# Shaping an antibody against a BolA/IbaG family protein

A histidine sits in the loop leading from a helical face into a strand of the target, a BolA/IbaG family iron-sulfur metabolism protein from Pseudomonadota.

Target sequence: MIADEMQERLRELQPSRLEIIDESEGHRGHGGWREGGETHFRIVIASPQFAGLGRVAQHRLVHRTLGDIVPRIHALALELAES

Starting antibody Fv: VH: QVQLQESGPGLVKPSETLSLTCTVSGGSSSIRDSYWGWIRQPPGKGLEWIGSIDDSGKTYYNPSLKSRVTISVDTSKNQFSLKMNSMTAADTAVYYCARFYALKLADLNEVLEVWFDYWGQGTLVTVSS VL: QSALTQPPSVSGAPGQRVAISCTGSSADIGADSLVHWYQQLPRTAPKLLIYGDDQRPSGVPDRFSGSQSGTSASLVITGLQPEDEADYFCQSLGSDRATAVFGTGTKVTVL

Backbone model:
């Protein structure tokens, strides 16, 4: 499962909160949707490693931590929270 | 795997409108679920992004071309299109369609990153009187 | 909008290391932007080579590597091979964060 891989990688950020939501069902009948989901994700994350970073830099850190998972999905939305 | 193929006229007269279509085949996803773009390359020169369309139908255009460019999607034909008005000799180039990935900041409704992972073979468009 | 600046050409013998710079303003390349690289073999379409500064798509040999520091990014080819002779373009998000900006291109010649 892509969500399990995301969770494993994001542990490197020592998150105080981490939720990974497969939102693929909300795109049913639109492009990119496929049976079994795993195309559209929302990640809610709070991490001490965000300290001192602006919001773009926080997103960049999450994106780099996910690495090669990113091109395997169609859309990623990030919701950042303070620790 | 995703394949992209450009189609349209190879010759356009000055002041006329260019109309190109990109047909998307292969892969596991519908055309609407990905982000699509047009890039051009004048002969012997570099690459210039023309514009893009995201999975919600929102379009983004190179500011220098914005007034004369329209990009659209036809999901029933699995195609997306470029229309460019008022062509001049400076618009002579190889035109590529491409799939791209965009990372968006959900909180700010703002694009963070764009890269083009699949490209068509390109079609030369010559603007000549 | 300015293109990202690259050297027009670099060259090396087979087995050598070459590096290609990609330089922009702080608004084009910096803490808030990643750089992507494309290889364009003669008379072919560009192909994604590196994304996200340093990530290789499946099928790209590990002799290609990328990095970013400050307002500059670098593509390094180690163990240069004859088939690496091509044009290489960097690309980032533009300063308005709604456009894509390509570099001026670098021809790599294998001696």
């Amino acid at each position: 499962m892509i969500a399990d891989e995301m969770q494993e990688r994001l542990r490197e950020l020592q998150p105080s909160r981490l939720e990974i939501i497969d939102e693929s069902e909300g795109h049913r009948g639109h492009g990119g949707w496929r049976e079994g989901g795993e195309t559209h994700f929302r990640i809610v994350i709070a991490s001490p490693q965000f300290a001192g970073l602006g919001r773009v830099a926080q997103h960049r850190l999450v994106h780099r931590t996910l690495g090669d998972i990113v091109p395997r999905i169609h859309a990623l939305a990030l919701e950042l929270a303070e620790s | 795997q995703v394949q992209l193929q450009e189609s349209g006229p190879g010759l356009v007269k000055p002041s006329e409108t260019l109309s190109l279509t990109c047909t998307v085949s292969g892969g596991s996803s519908s055309i609407r679920d990905s982000y699509w773009g047009w890039i051009r390359q004048p002969p012997g020169k570099g690459l210039e992004w023309i514009g893009s369309i995201d999975d919600s139908g929102k379009t983004y255009y190179n500011p220098s071309l914005k007034s004369r460019v329209t990009i659209s999607v036809d999901t029933s034909k699995n195609q997306f299109s470029l229309k460019m008005n008022s062509m001049t000799a400076a618009d002579t180039a190889v035109y590529y369609c491409a799939r791209f990935y965009a990372l968006k900041l959900a909180d700010l409704n703002e694009v963070l990153e764009v890269w083009f992972d699949y490209w068509g073979q390109g079609t030369l468009v010559t603007v000549s009187s | 909008q300015s293109a990202l600046t690259q050297p027009p050409s670099v060259s090396g013998a087979p087995g050598q290391r070459v590096a290609i710079s990609c330089t922009g303003s702080s608004a084009d390349i910096g803490a808030d932007s990643l750089v992507h690289w494309y290889q364009q073999l003669p008379r072919t379409a560009p192909k994604l080579l590196i994304y996200g500064d340093d990530q290789r798509p499946s099928g790209v040999p590990d002799r290609f590597s990328g990095s970013q520091s400050g307002t500059s990014a670098s593509l390094v080819i180690t163990g240069l091979q004859p088939e690496d002779e091509a044009d290489y373009f960097c690309q980032s998000l533009g300063s308005d964060r709604a456009t894509a900006v390509f570099g001026t291109g670098t021809k790599v010649t294998v001696l």

All structures here are computed models, and all binding outcomes are predictions drawn from them rather than measurements. Binder residues carry VH or VL, numbered sequentially along each chain; unprefixed residues are the target's. Each candidate is built on and compared with the reference, the best design so far, and its changes carry forward only where stated.

## The histidines and the helical face

What does VH Y35N/D55H with VL P57F do for a starting design that has no reliable pose? The modelled interaction gets stronger, and this becomes the reference. VH N35 hydrogen-bonds to the H74 backbone, VH H55 rests against H40, and VL F57 covers P71. Any of these footholds could help settle the binder.

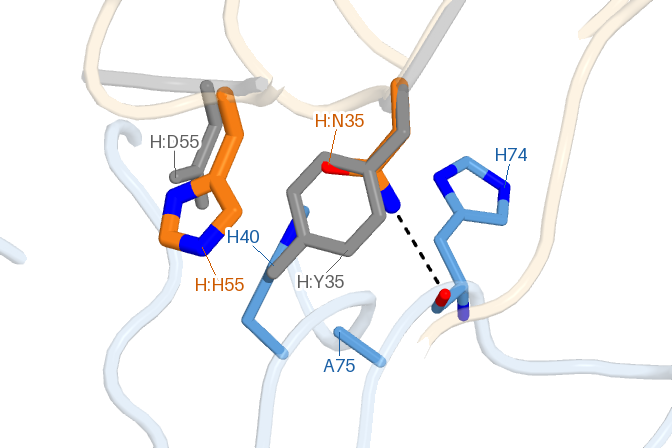
VH Y35N/D55H near H40, H74 and A75, with the old binder overlaid on the new pose, old side chains gray, new ones orange and target residues blue. These views use one predicted model apiece and draw its polar contacts as dashes; the text goes by what most predictions agree on, which may be fewer bonds.

VH D33 hydrogen-bonds with E25, H40 and H74, while VL S33 grazes V56; what follows from VH D33S with VL S33H? Predicted binding is about the same. VH S33 keeps only the backbone bond to H40, and VL H33 still grazes V56. The lost bonds may be dispensable, or offset by new VL packing on P71 and R64.

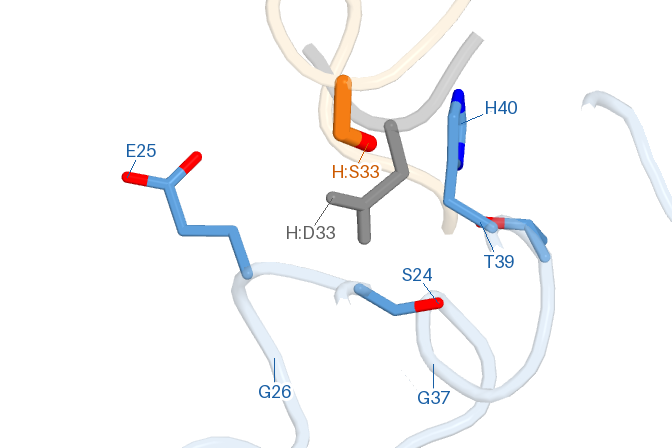
VH D33S beside E25, G26 and H40.

How does VL L34W/D54Y fare, replacing a contact with V56 and a salt bridge to R64? The calculation has no clear preference. The tryptophan spreads across V56, H59, R60 and H63, and the tyrosine lies against R64. Added packing may just balance the lost salt bridges, which include that of VL D32 to R55.

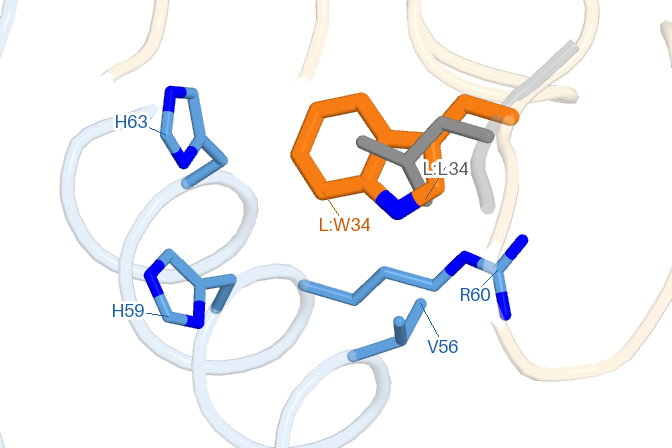
VL L34W with V56, H59, R60 and H63.

What about VH S34Y/L112Y, where the serine hydrogen-bonds to H74 and the leucine leans on H59? This candidate is a poorer predicted binder. It has no dependable pose, so crowding by the larger rings is only a guess.

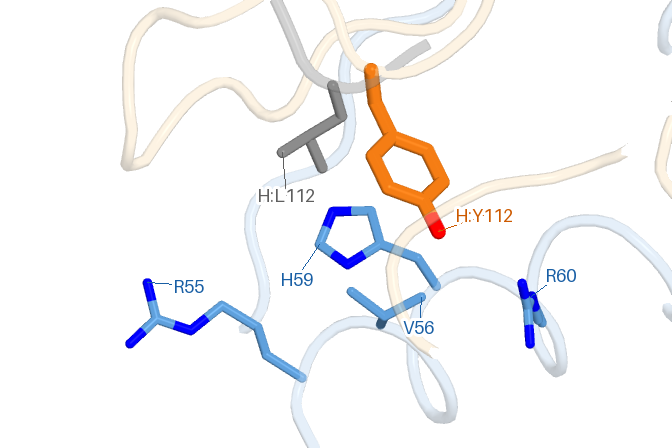
VH L112Y near R55, V56, H59 and R60.

VH F100 brushes H74 and VL D32 pairs with R55; what does VH F100L with VL D32A do? The modelled interaction holds steady. The leucine still brushes H74, and the alanine only skims V56, suggesting that this particular salt bridge adds little.

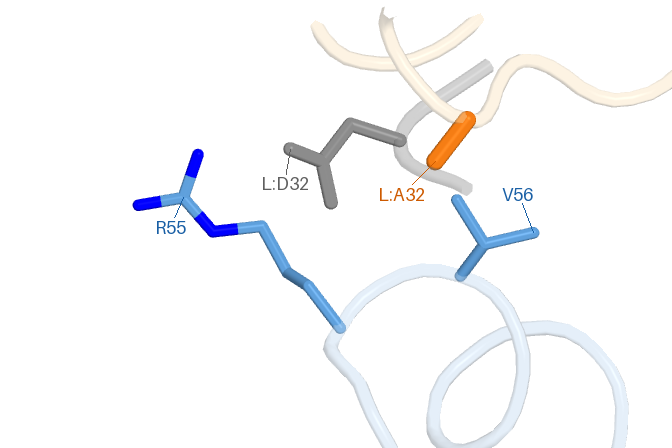
VL D32A beside R55 and V56.

## The VH loops and their VL neighbours

What happens with VH D33H/K104L/W115F, whose original residues meet E25, H40 and H74, the L76–L78 strand, and H63 and V70, respectively? The prediction hardly moves. VH H33 contacts E25, G36 and H74, and VH F115 keeps V70 alone. VH L104 retains the backbone bonds to L76 and L78, probably because strand pairing does not require a lysine side chain.

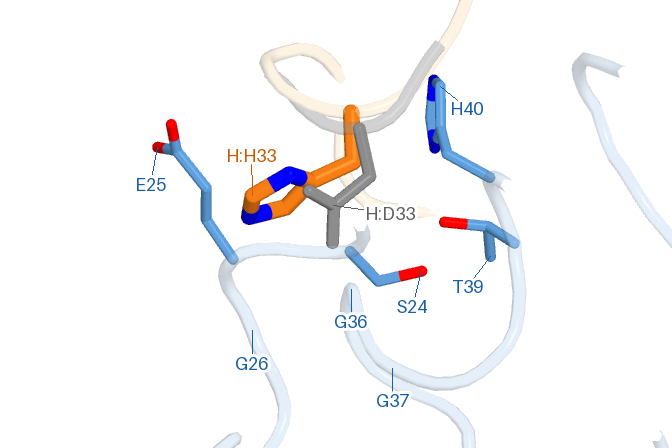
VH D33H near E25, G36 and H40.

With VH H55 against H40 and VH L112 against H59, how does VH H55Y/L112N fare? It is predicted to destabilize the complex, and no trustworthy pose emerges. Both candidates replacing VH L112 lose the pose, hinting that leucine fits well, though each carries a second change.

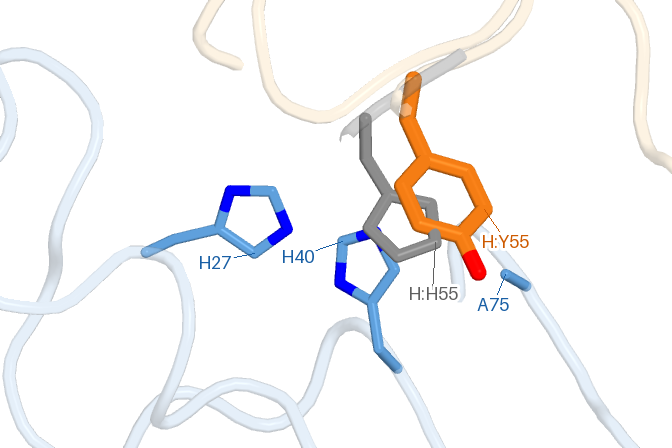
VH H55Y beside H27, H40 and A75.

VH R32 pairs with E25, while VH Y101 hydrogen-bonds to H63 and nestles among V70 and I73–L76; what does VH R32K/Y101T bring? The modelled interaction gets weaker. The lysine preserves the salt bridge, but the threonine touches only H74. Loss of the broad aromatic contact is the likelier cause.

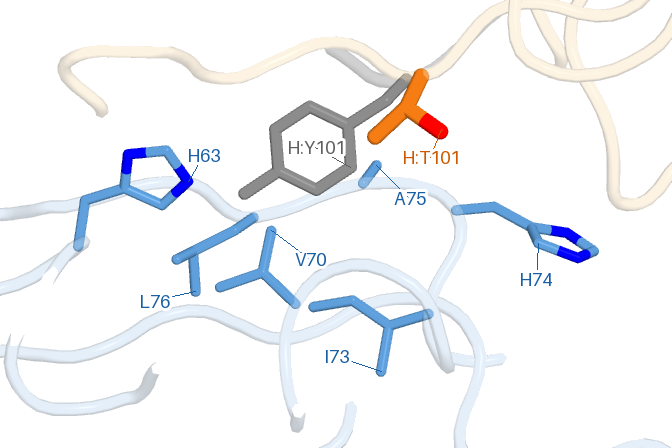
VH Y101T among H63, V70, H74 and L76.

What comes of VH N35D with VL Y51F, at residues that bond to the H74 backbone and touch V70, respectively? The calculation disfavors it. VL F51 reaches both V70 and P71, but VH D35 makes no lasting contact. Aspartate lacks asparagine's hydrogen-bond donor, which may explain the missing bond.

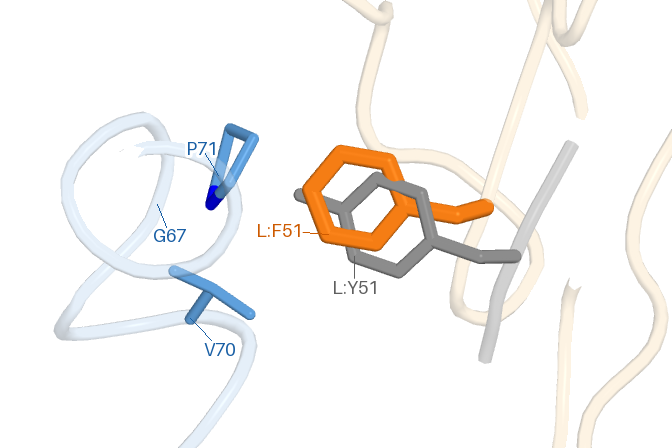
VL Y51F near G67, V70 and P71.

How does VH Y101N with VL D53R fare, altering the tyrosine between H63 and L76 and a salt bridge to R60? The result is a poorer predicted binder, with no settled pose. Plausibly asparagine cannot fill the ring's space, and arginine repels R60.

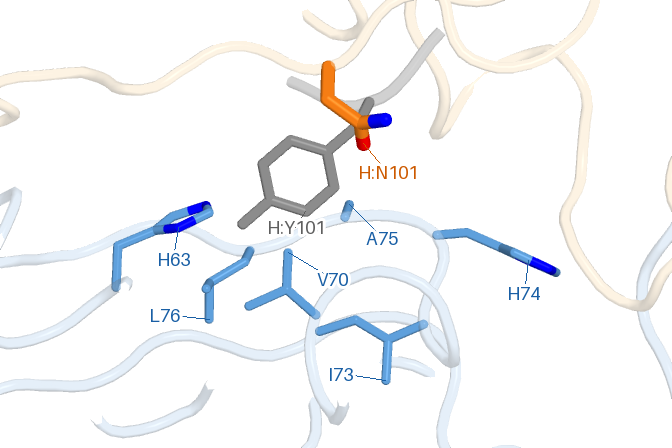
VH Y101N among H63, V70, I73 and L76.

## The strand edge and its surroundings

VH A102 pairs backbones with H74 and L76, and VH E110 skims R55; what does VH A102R/E110I do? The modelled interaction gets much stronger, making this the new reference. VH R102 keeps the same backbone bonds, and VH I110 has no persistent contact. Nearby, VH D107 gains a salt bridge to R55, VH L108 meets R55, and VH L105 meets L80. The loop may sit better, but the changed residues' own contacts do not explain the gain.

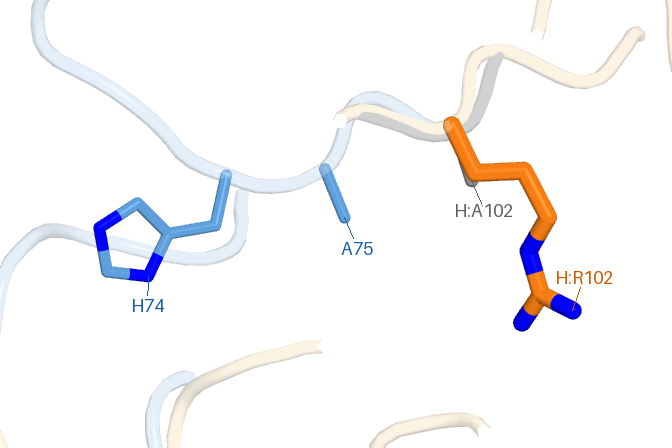
VH A102R beside H74 and A75.

What about VH N35S/E113H, where the asparagine bonds to the H74 backbone and the glutamate to H59 and H63? This is a far poorer predicted binder. The serine loses hold of the target, the histidine merely grazes H59, and the bonds from VH Y101 to H63 and VH R102 to H74 disappear. Disruption of this polar network is a likely reason.

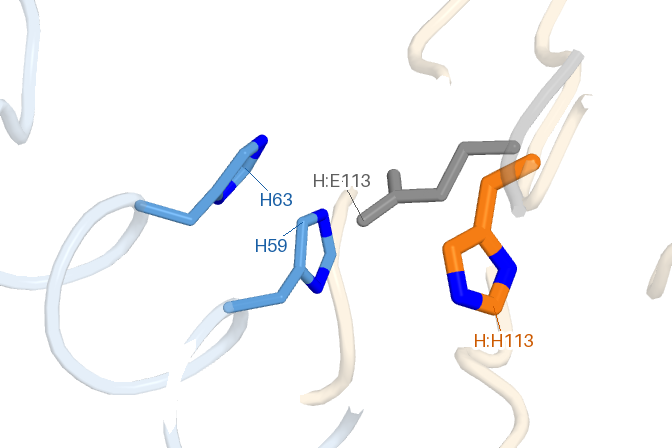
VH E113H with H59 and H63.

VH A106 pairs with the L78 backbone, while VL Q55 bonds to H63 and touches R64; what follows from VH A106Q with VL Q55Y? The changes are predicted to destabilize the complex. The glutamine adds packing on A77 and E79, and the tyrosine engages R64 and G67. Losing the H63 bond, along with that of VH E113 to H59, may outweigh these gains.

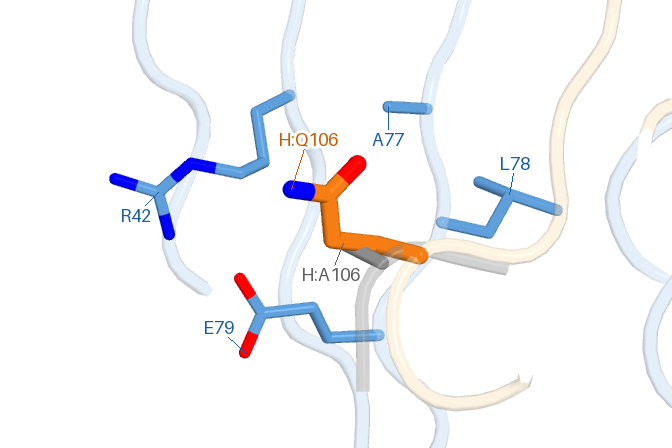
VH A106Q near R42, A77, L78 and E79.

What does VH S29D/R99Y do, given that the serine skims G36, T39 and H74 and the arginine bonds to H74? The calculation strongly disfavors it. Both replacements keep similar contacts, yet VH D33 and VH S34 lose their bonds to H74, and VH Y101 its bond to H63. The cost appears to fall on neighbouring residues.

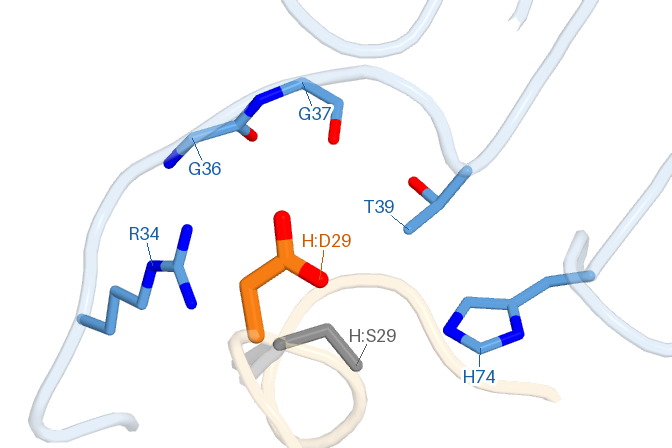
VH S29D near G36, G37, T39 and H74.

VH D107 meets R55 and E79, VL Y51 covers H63, V70 and P71, and VL F57 touches P71; how does VH D107A with VL Y51L/F57P fare? The modelled interaction gets much weaker, leaving no reliable pose. Removing a salt bridge and two aromatic contacts probably costs too much, though their shares cannot be separated.

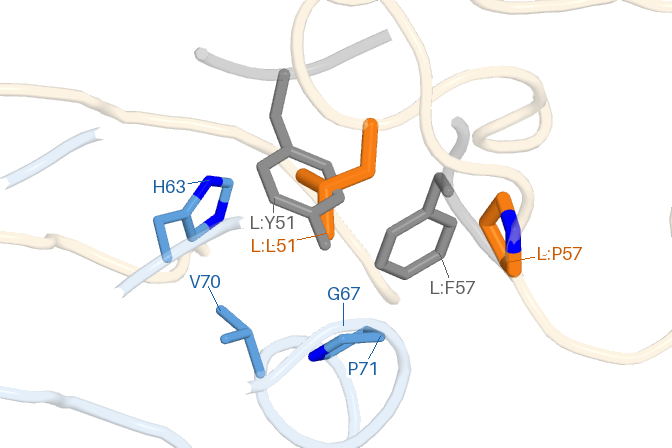
VL Y51L/F57P beside H63, G67, V70 and P71.

What happens with VH L105D/D117Y, where the leucine touches L80 and the aspartate has no regular partner? The pair is predicted to stabilize the complex and joins the reference. VH D105 forms a salt bridge with R55 and a hydrogen bond with H59, while VH Y117 lies on P71 and bonds to the I73 backbone. Either could account for the gain, which comes despite VH D107 nearing the like-charged E79.

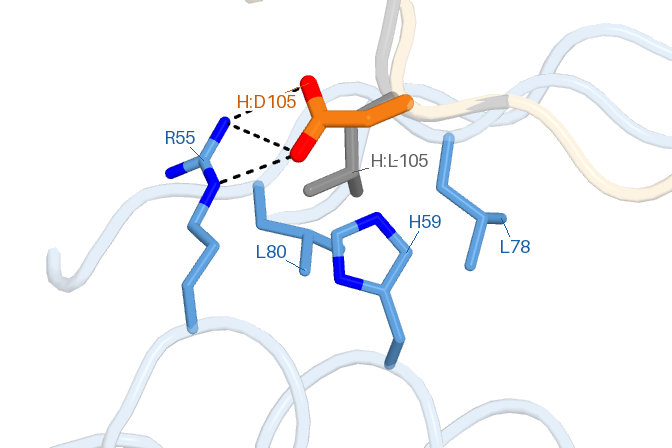
VH L105D with R55, H59, L78 and L80.

Neither VH S30 nor VL S33 holds a steady contact, so what does VH S30R with VL S33N bring? Predicted binding is essentially unchanged. The arginine just reaches G26, E35 and G36, and the asparagine stays unengaged, so both positions seem peripheral.

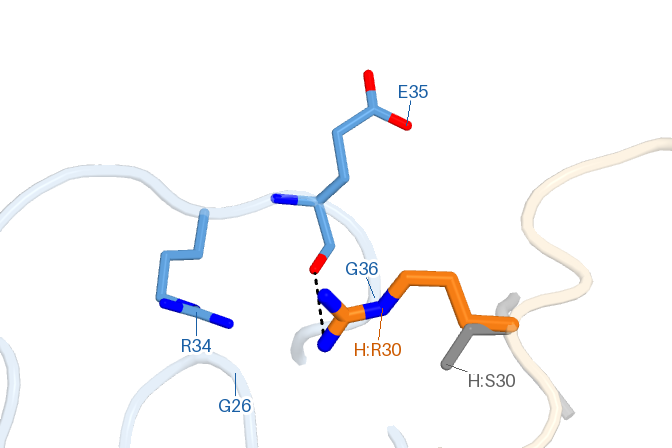
VH S30R near G26, E35 and G36.

## The whole interface

The best design carries VH Y35N/D55H/A102R/L105D/E110I/D117Y and VL P57F. It is a far better predicted binder than the start, with a confidently modelled interface.

Final sequence: VH: QVQLQESGPGLVKPSETLSLTCTVSGGSSSIRDSNWGWIRQPPGKGLEWIGSIDHSGKTYYNPSLKSRVTISVDTSKNQFSLKMNSMTAADTAVYYCARFYRLKDADLNIVLEVWFYYWGQGTLVTVSS VL: QSALTQPPSVSGAPGQRVAISCTGSSADIGADSLVHWYQQLPRTAPKLLIYGDDQRFSGVPDRFSGSQSGTSASLVITGLQPEDEADYFCQSLGSDRATAVFGTGTKVTVL

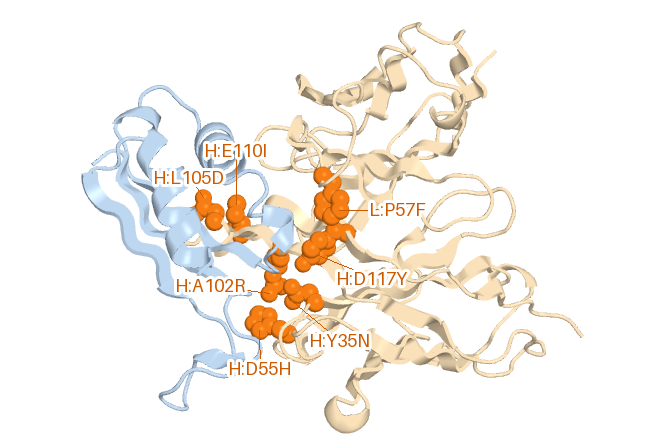
The final complex, with the target pale blue, the binder pale orange and side chains that differ from the start as orange spheres.

The predictions favor a CDR-H3 loop that pairs its backbone with H74, L76 and L78 through VH positions 102, 104 and 106, bonds that survive different side chains. Beside it, they favor a tyrosine at VH 101 spanning H63 to L76, and hydrogen-bonding partners for H74 at VH S34, VH N35 and VH R99. VH H55 suits H40, and VH L112 suits H59.

On the helical face, the favored design offers acids to the arginines: VH D105 and VH D107 to R55, VL D53 to R60, and VL D54 to R64, although that last pairing appears exchangeable. Aromatic rings at VH 117, VL 51 and VL 57 cover the V70–P71 patch.

Since the changes come in groups, lessons about single positions remain inferences. The predictions argue against shrinking VH Y101, disturbing the hydrogen bonds around H74 and H63, stripping rings from around P71, or facing R60 with a positive charge. Extra packing bought at the expense of polar bonds is not reliably favored.